Mutations in a minibinder against a bacterial PTS EIIB type-4 domain-containing protein

The target is a PTS EIIB type-4 domain-containing protein from bacteria.

Target sequence: MSLVLARIDNRLIHGQVLEAWIPDTRANCIVVANNEVAAEDIRKRLMTASVPRGIQVLIESVEESAKFVASRDNETLRVLVLFASPADALRAYRLGLHFSKLNLGNLHRPEGAFQLGCTVTLDPEDIANLSELESCGVKIDLQCVPSDRKRSWRNAIKLK

Starting binder sequence: GEFDRRLESFLQTAAELVAEWRAAGASPGELRELKALFEREAEIGFEKDPELALRRLSERLAQ

The predicted pose of the binder on its target:
Amino acid sequence: MSLVLARIDNRLIHGQVLEAWIPDTRANCIVVANNEVAAEDIRKRLMTASVPRGIQVLIESVEESAKFVASRDNETLRVLVLFASPADALRAYRLGLHFSKLNLGNLHRPEGAFQLGCTVTLDPEDIANLSELESCGVKIDLQCVPSDRKRSWRNAIKLK
Amino acid sequence: GEFDRRLESFLQTAAELVAEWRAAGASPGELRELKALFEREAEIGFEKDPELALRRLSERLAQ
């Protein structure tokens, strides 16, 4: 099993992931590591229904997602993992879901459905969590779609 | 294409969920909240043409 992308996007599975990131990474498995969605059967069913056939979908708690990815030895899986927040990414990382790179795609945009772009706004807790991941050796870049240039996540920190 | 196939699968799932909730005795208020959830998920999953997705959803659930 290989982890081909770790991405923070508060929309989790959405059209941009399915139409740009899945083809770019050739992922065949999407892991949504999210405690709220994992507990909501209706939302899990609808989110899964939007995914193309042939892609495995796992929607589990952060803890169960970390167990799945960390203990997985299925050599045919190419996994794209989604987190809704930096806190969830850090929690998964500490539980053994290790990644050397983290894509910061979209954060704190409550309405994203009508726009194809990404917005990243960081509050102090986000900055603390991303800084901790960076201190663990994780390279964190802003990149909305694969064709965009990667930019350091620190560019999203507002300067006076 | 793939967008259309994904959308049809999503609409079928939504229709099945509404049918299940009605059979379980869901109130009109509960069904309205369910529809709002479907609308949000449609906008997220089909953001390339959310107006089409929402129109198709409304038509499918009007039955």

All structures and binding outcomes here are computed predictions, and none has been checked by experiment.

The first candidate, R6->K, appears highly detrimental to predicted binding. In the starting design, our baseline, R6 on binder helix 1 lies against target L18, S50, V51 and P52, forms a salt bridge with E19 and hydrogen bonds to the S50 backbone. With lysine, the binder cannot be placed reliably on the target. The charge is unchanged, so the site probably needs the flat guanidinium group, which can donate hydrogen bonds in several directions.

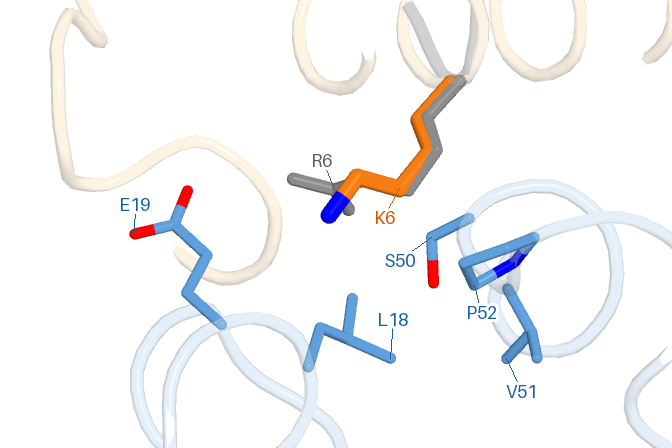
R6->K, with the old side chain in gray, the new one in orange, and target L18, E19, S50, V51 and P52 in blue. The close-ups each come from a single predicted structure, whose polar contacts are dashed; the discussion ignores those that don't recur across predictions.

One would expect the L37->Y variant to bind more weakly than the baseline. L37, on binder helix 2, makes a hydrophobic contact with target I42, whereas the tyrosine variant has no well-defined binding mode. A larger ring with a polar tip may fit poorly where leucine sat.

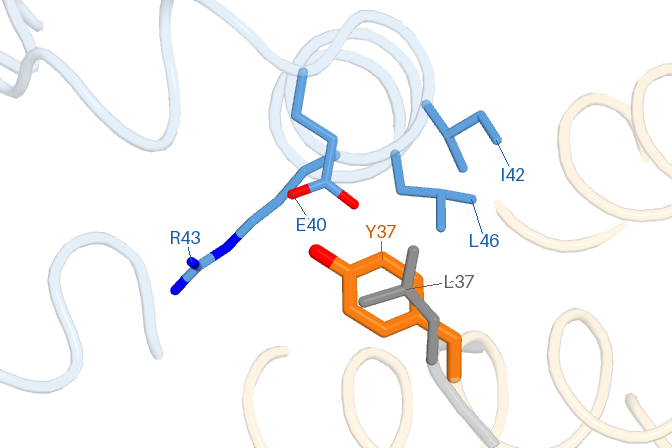
L37->Y with target E40, I42, R43 and L46.

For the E47->N variant, the computed affinity holds steady. From the binder loop after helix 2, E47 forms a salt bridge with target R11, hydrogen bonds to H14 and the Q16 backbone, and touches H14, G15 and L116. Asparagine replaces all this with a hydrogen bond to the G15 backbone. The glutamate's network is apparently worth less than it looks, perhaps because a charged group pays to shed its water. The baseline keeps E47.

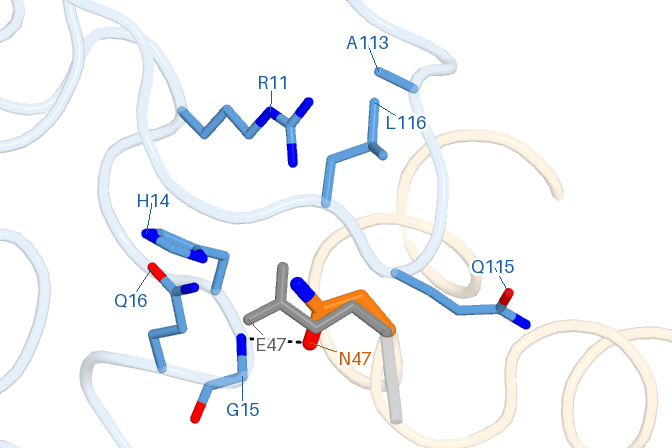
E47->N with target R11, H14, G15, Q16 and L116.

Introduce T13->I and what you get is a decline in predicted binding. T13 on binder helix 1 rests against target R45 and A49, and with isoleucine the docking becomes uncertain. Both side chains are beta-branched, so the added bulk or the missing hydroxyl is the likelier cause.

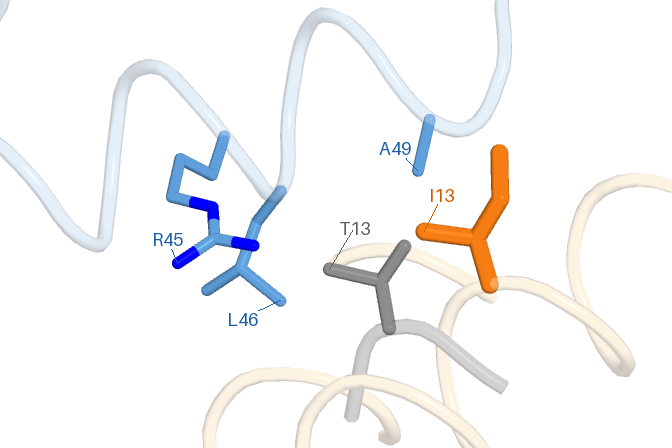
T13->I with target R45, L46 and A49.

Engineered into the baseline, the E16->M mutation preserves modelled binding. Glutamate and methionine alike only graze target R45 from this spot on helix 1, which suggests that the charge matters little here. The mutation is not carried forward.

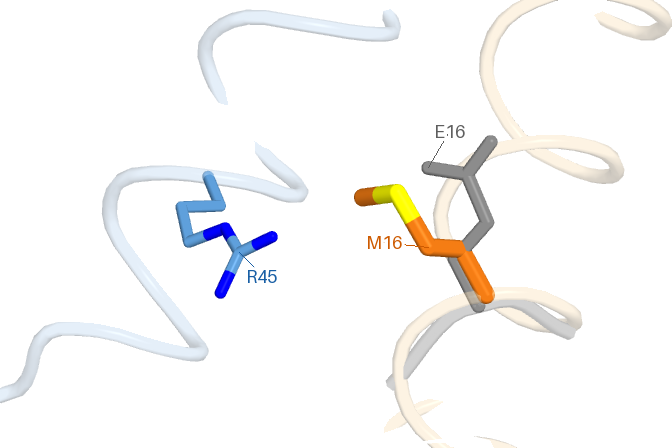
E16->M with target R45.

What R40->M does to predicted binding is leave it much as it is. Neither side chain at this position on binder helix 2 makes a lasting contact with the target, so there is little to gain or lose. R40 stays.

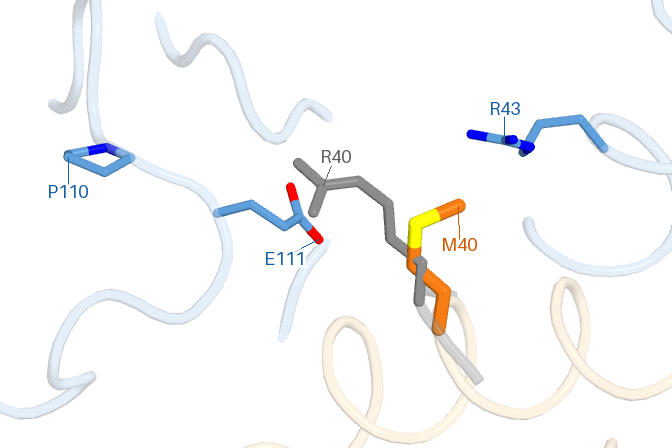
R40->M with target R43, P110 and E111.

F10->M appears detrimental to computed binding. F10 on binder helix 1 leans on target L46, and methionine does too, although elsewhere binder E47 stops packing against target H14. The contacts do not really explain the decline, since E47->N gave up that same packing without harm. The rigid ring may simply fill this space better.

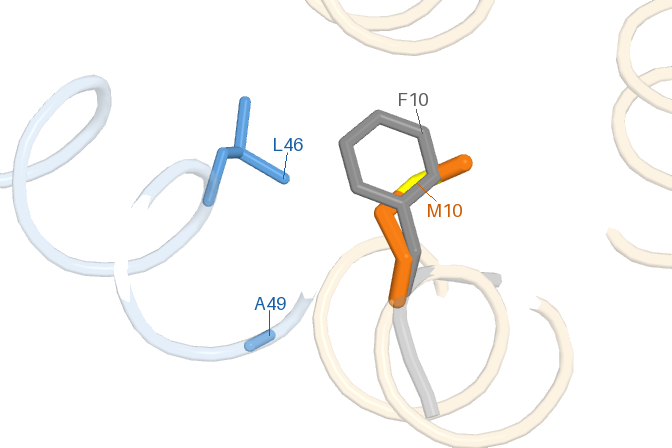
F10->M with target L46 and A49.

The F38->P candidate would be expected to bind far more weakly than the baseline. F38 meets target L46 from binder helix 2, and the proline variant yields no trustworthy complex. Proline lacks the amide hydrogen that a helix relies on, so it probably distorts helix 2 as well as removing a large hydrophobic side chain.

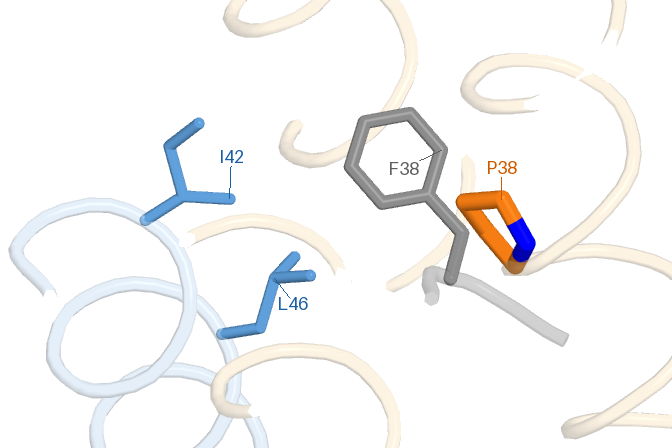
F38->P, laid onto the baseline's pose, with target I42 and L46.

For the R6->Y variant, the predicted affinity declines steeply. The binder no longer settles into a clear position, so there are no new contacts to read. Tyrosine is flat and can donate a hydrogen bond, but it cannot replace arginine's salt bridge with target E19.

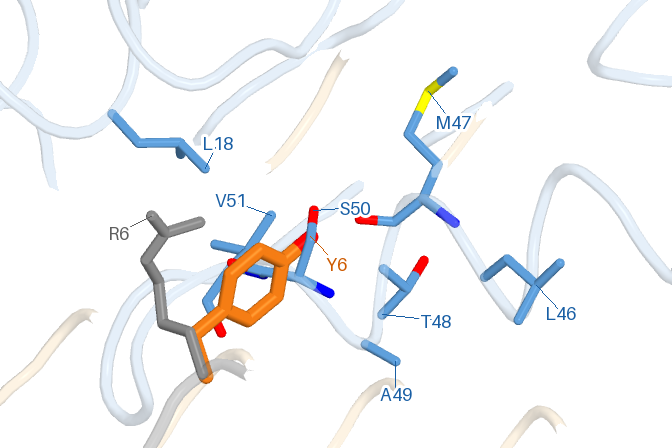
R6->Y, laid onto the baseline's pose, with target L18, A49, S50 and V51.

Introduce R6->N and you get a large decline in modelled binding, again with no dependable placement. Asparagine is polar but neutral, and probably too short to link target E19 to the S50 backbone as arginine does.

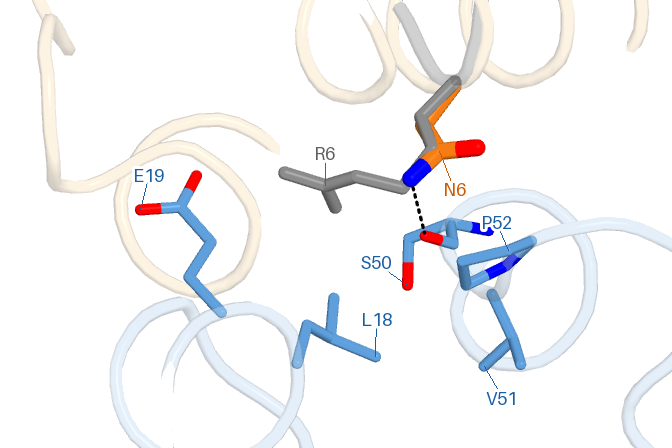
R6->N with target L18, E19, S50, V51 and P52.

Built into the baseline, E41->R is predicted to loosen binding greatly. E41 on binder helix 2 lies against target R43 and L46 and forms a salt bridge with R43. The variant's binding mode is unresolved, but the reversal presumably turns that attraction into repulsion while adding bulk.

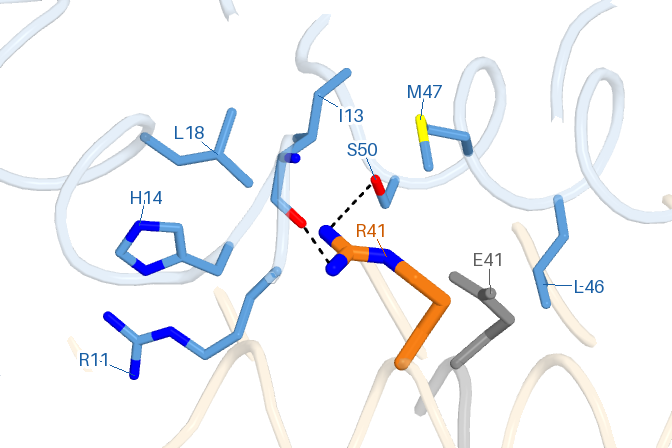
E41->R with target R11, I13, H14, L18, L46, M47 and S50.

What F38->M does to predicted binding is strengthen it greatly, and this candidate becomes the baseline. Methionine sits against target L46 just as phenylalanine did, so the contact alone does not account for the gain. My guess is that a slimmer, flexible hydrophobic chain fits better here while, unlike proline, supporting the helix. The same exchange was unfavorable at binder position 10, so residues that share a target partner need not share a preference.

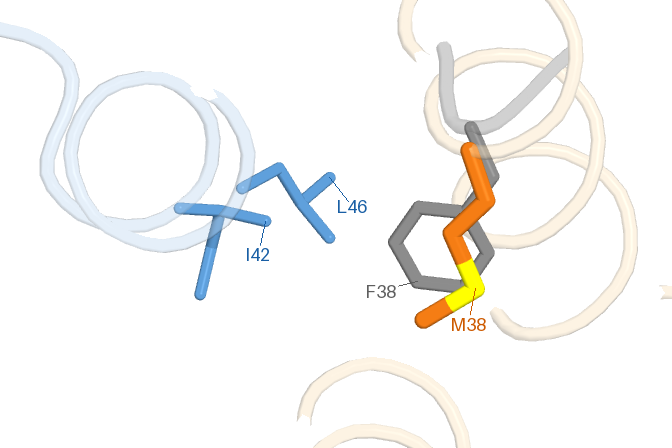
F38->M with target I42 and L46.

R6->F, now alongside M38, appears strongly detrimental to modelled binding. The ring still reaches target L18 and P52, but it gives up the E19 salt bridge, the S50 backbone hydrogen bond and the packing with S50 and V51. Binder E2 also loses touch with target P52. Hydrophobic surface alone seems a poor substitute for arginine.

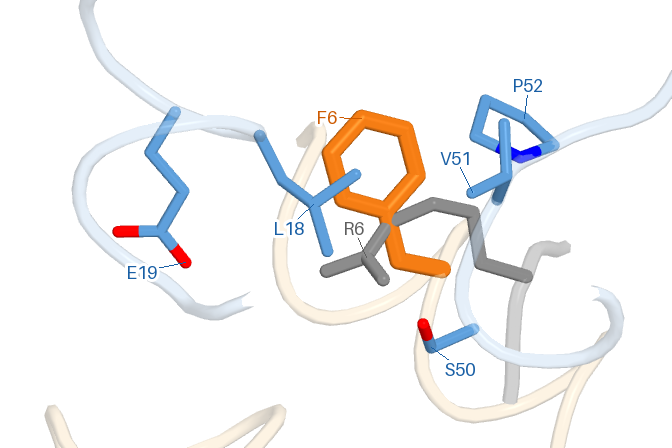
R6->F with target L18, E19, S50, V51 and P52.

One would expect the R6->L variant to bind much more weakly than the baseline. Of arginine's target partners, leucine keeps only P52. The losses spread further: binder E2 leaves target P52, binder F10 loses a contact it has with target A49 in this baseline, and the backbone hydrogen bond between binder I44 and target G15 disappears. This suggests that R6 helps to seat the binder as a whole.

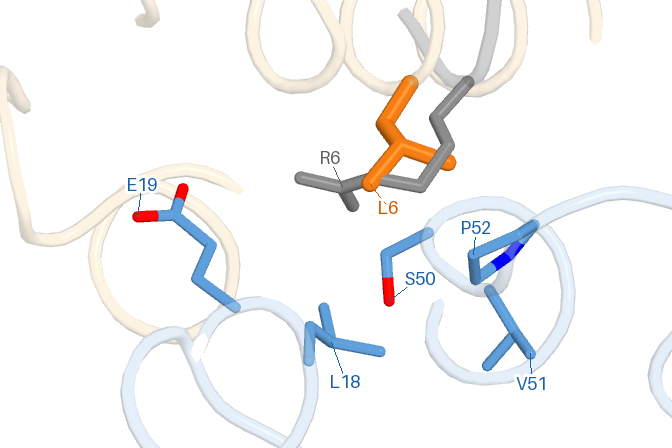
R6->L with target L18, E19, S50, V51 and P52.

For the I44->K variant, the computed affinity is about unchanged. I44, at the end of binder helix 2, touches target H14 and shares a backbone hydrogen bond with G15. Lysine keeps both, and adds packing against target R11 and a hydrogen bond to its backbone. Elsewhere, binder L37 reaches target R43 and binder E47 bonds to the target G15 backbone. However, the new positive charge sits near target R43, and binder S9 loses its hydrogen bond to the target A49 backbone. The gains and costs plausibly cancel, and the baseline retains I44.

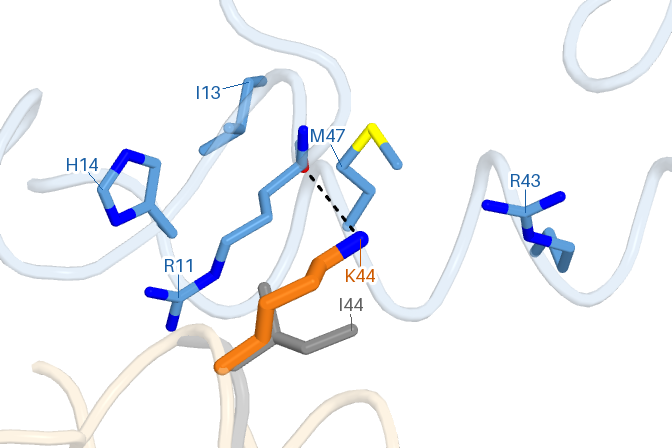
I44->K with target R11, I13, H14, R43 and M47.

Introduce G45->P and what you get is an improvement in predicted binding, so the mutation is kept. G45, in the binder loop just past helix 2, only brushes target H14, G15 and L18, whereas proline nestles against S50. Binder E41 and I44 gain packing with target R43 and R11 respectively, while binder F10 and L37 lose theirs with target A49 and L46. Proline may help both by adding contact surface and by stiffening a flexible loop, a very different setting from the helix at position 38.

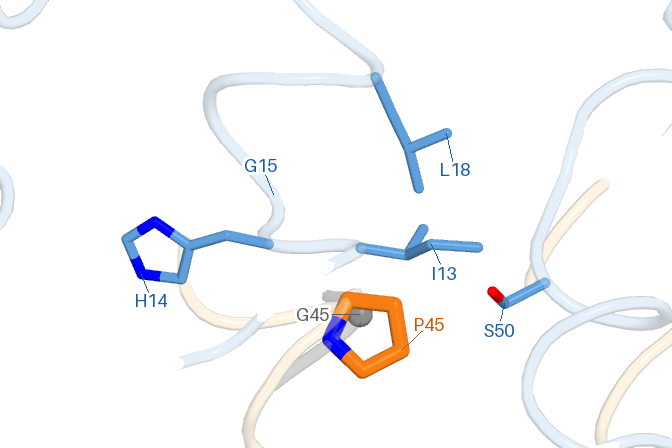
G45->P with target I13, H14, G15, L18 and S50.

The best design overall is F38->M + G45->P. Its interface is modelled with confidence, and it is predicted to bind far better than the start.

Final binder sequence: GEFDRRLESFLQTAAELVAEWRAAGASPGELRELKALMEREAEIPFEKDPELALRRLSERLAQ

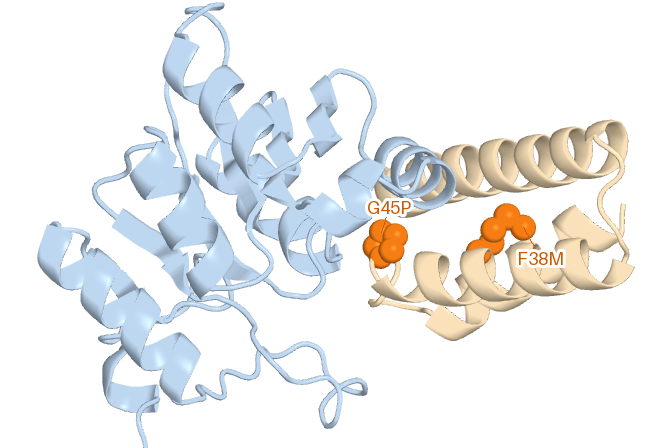
The whole final complex, with the target in pale blue, the binder in pale orange, and the side chains from F38->M + G45->P as orange spheres.

For this target, the predictions favor arginine at binder position 6, where it joins target E19 to the S50 backbone while lying against L18, V51 and P52. Lysine, asparagine, tyrosine, phenylalanine and leucine all fall far short. They also favor keeping glutamate at position 41, opposite target R43, and avoiding a charge reversal there.

Against the hydrophobic patch of target I42, L46 and A49, the preference is for side chains of a particular shape: phenylalanine over methionine at binder position 10, threonine over isoleucine at 13, leucine over tyrosine at 37, and methionine over phenylalanine at 38. Proline is favored in the loop at 45, against target S50, and is best avoided in the helix at 38. Binder positions 16, 40, 44 and 47 each tolerate the substitution tried, with little change in predicted binding.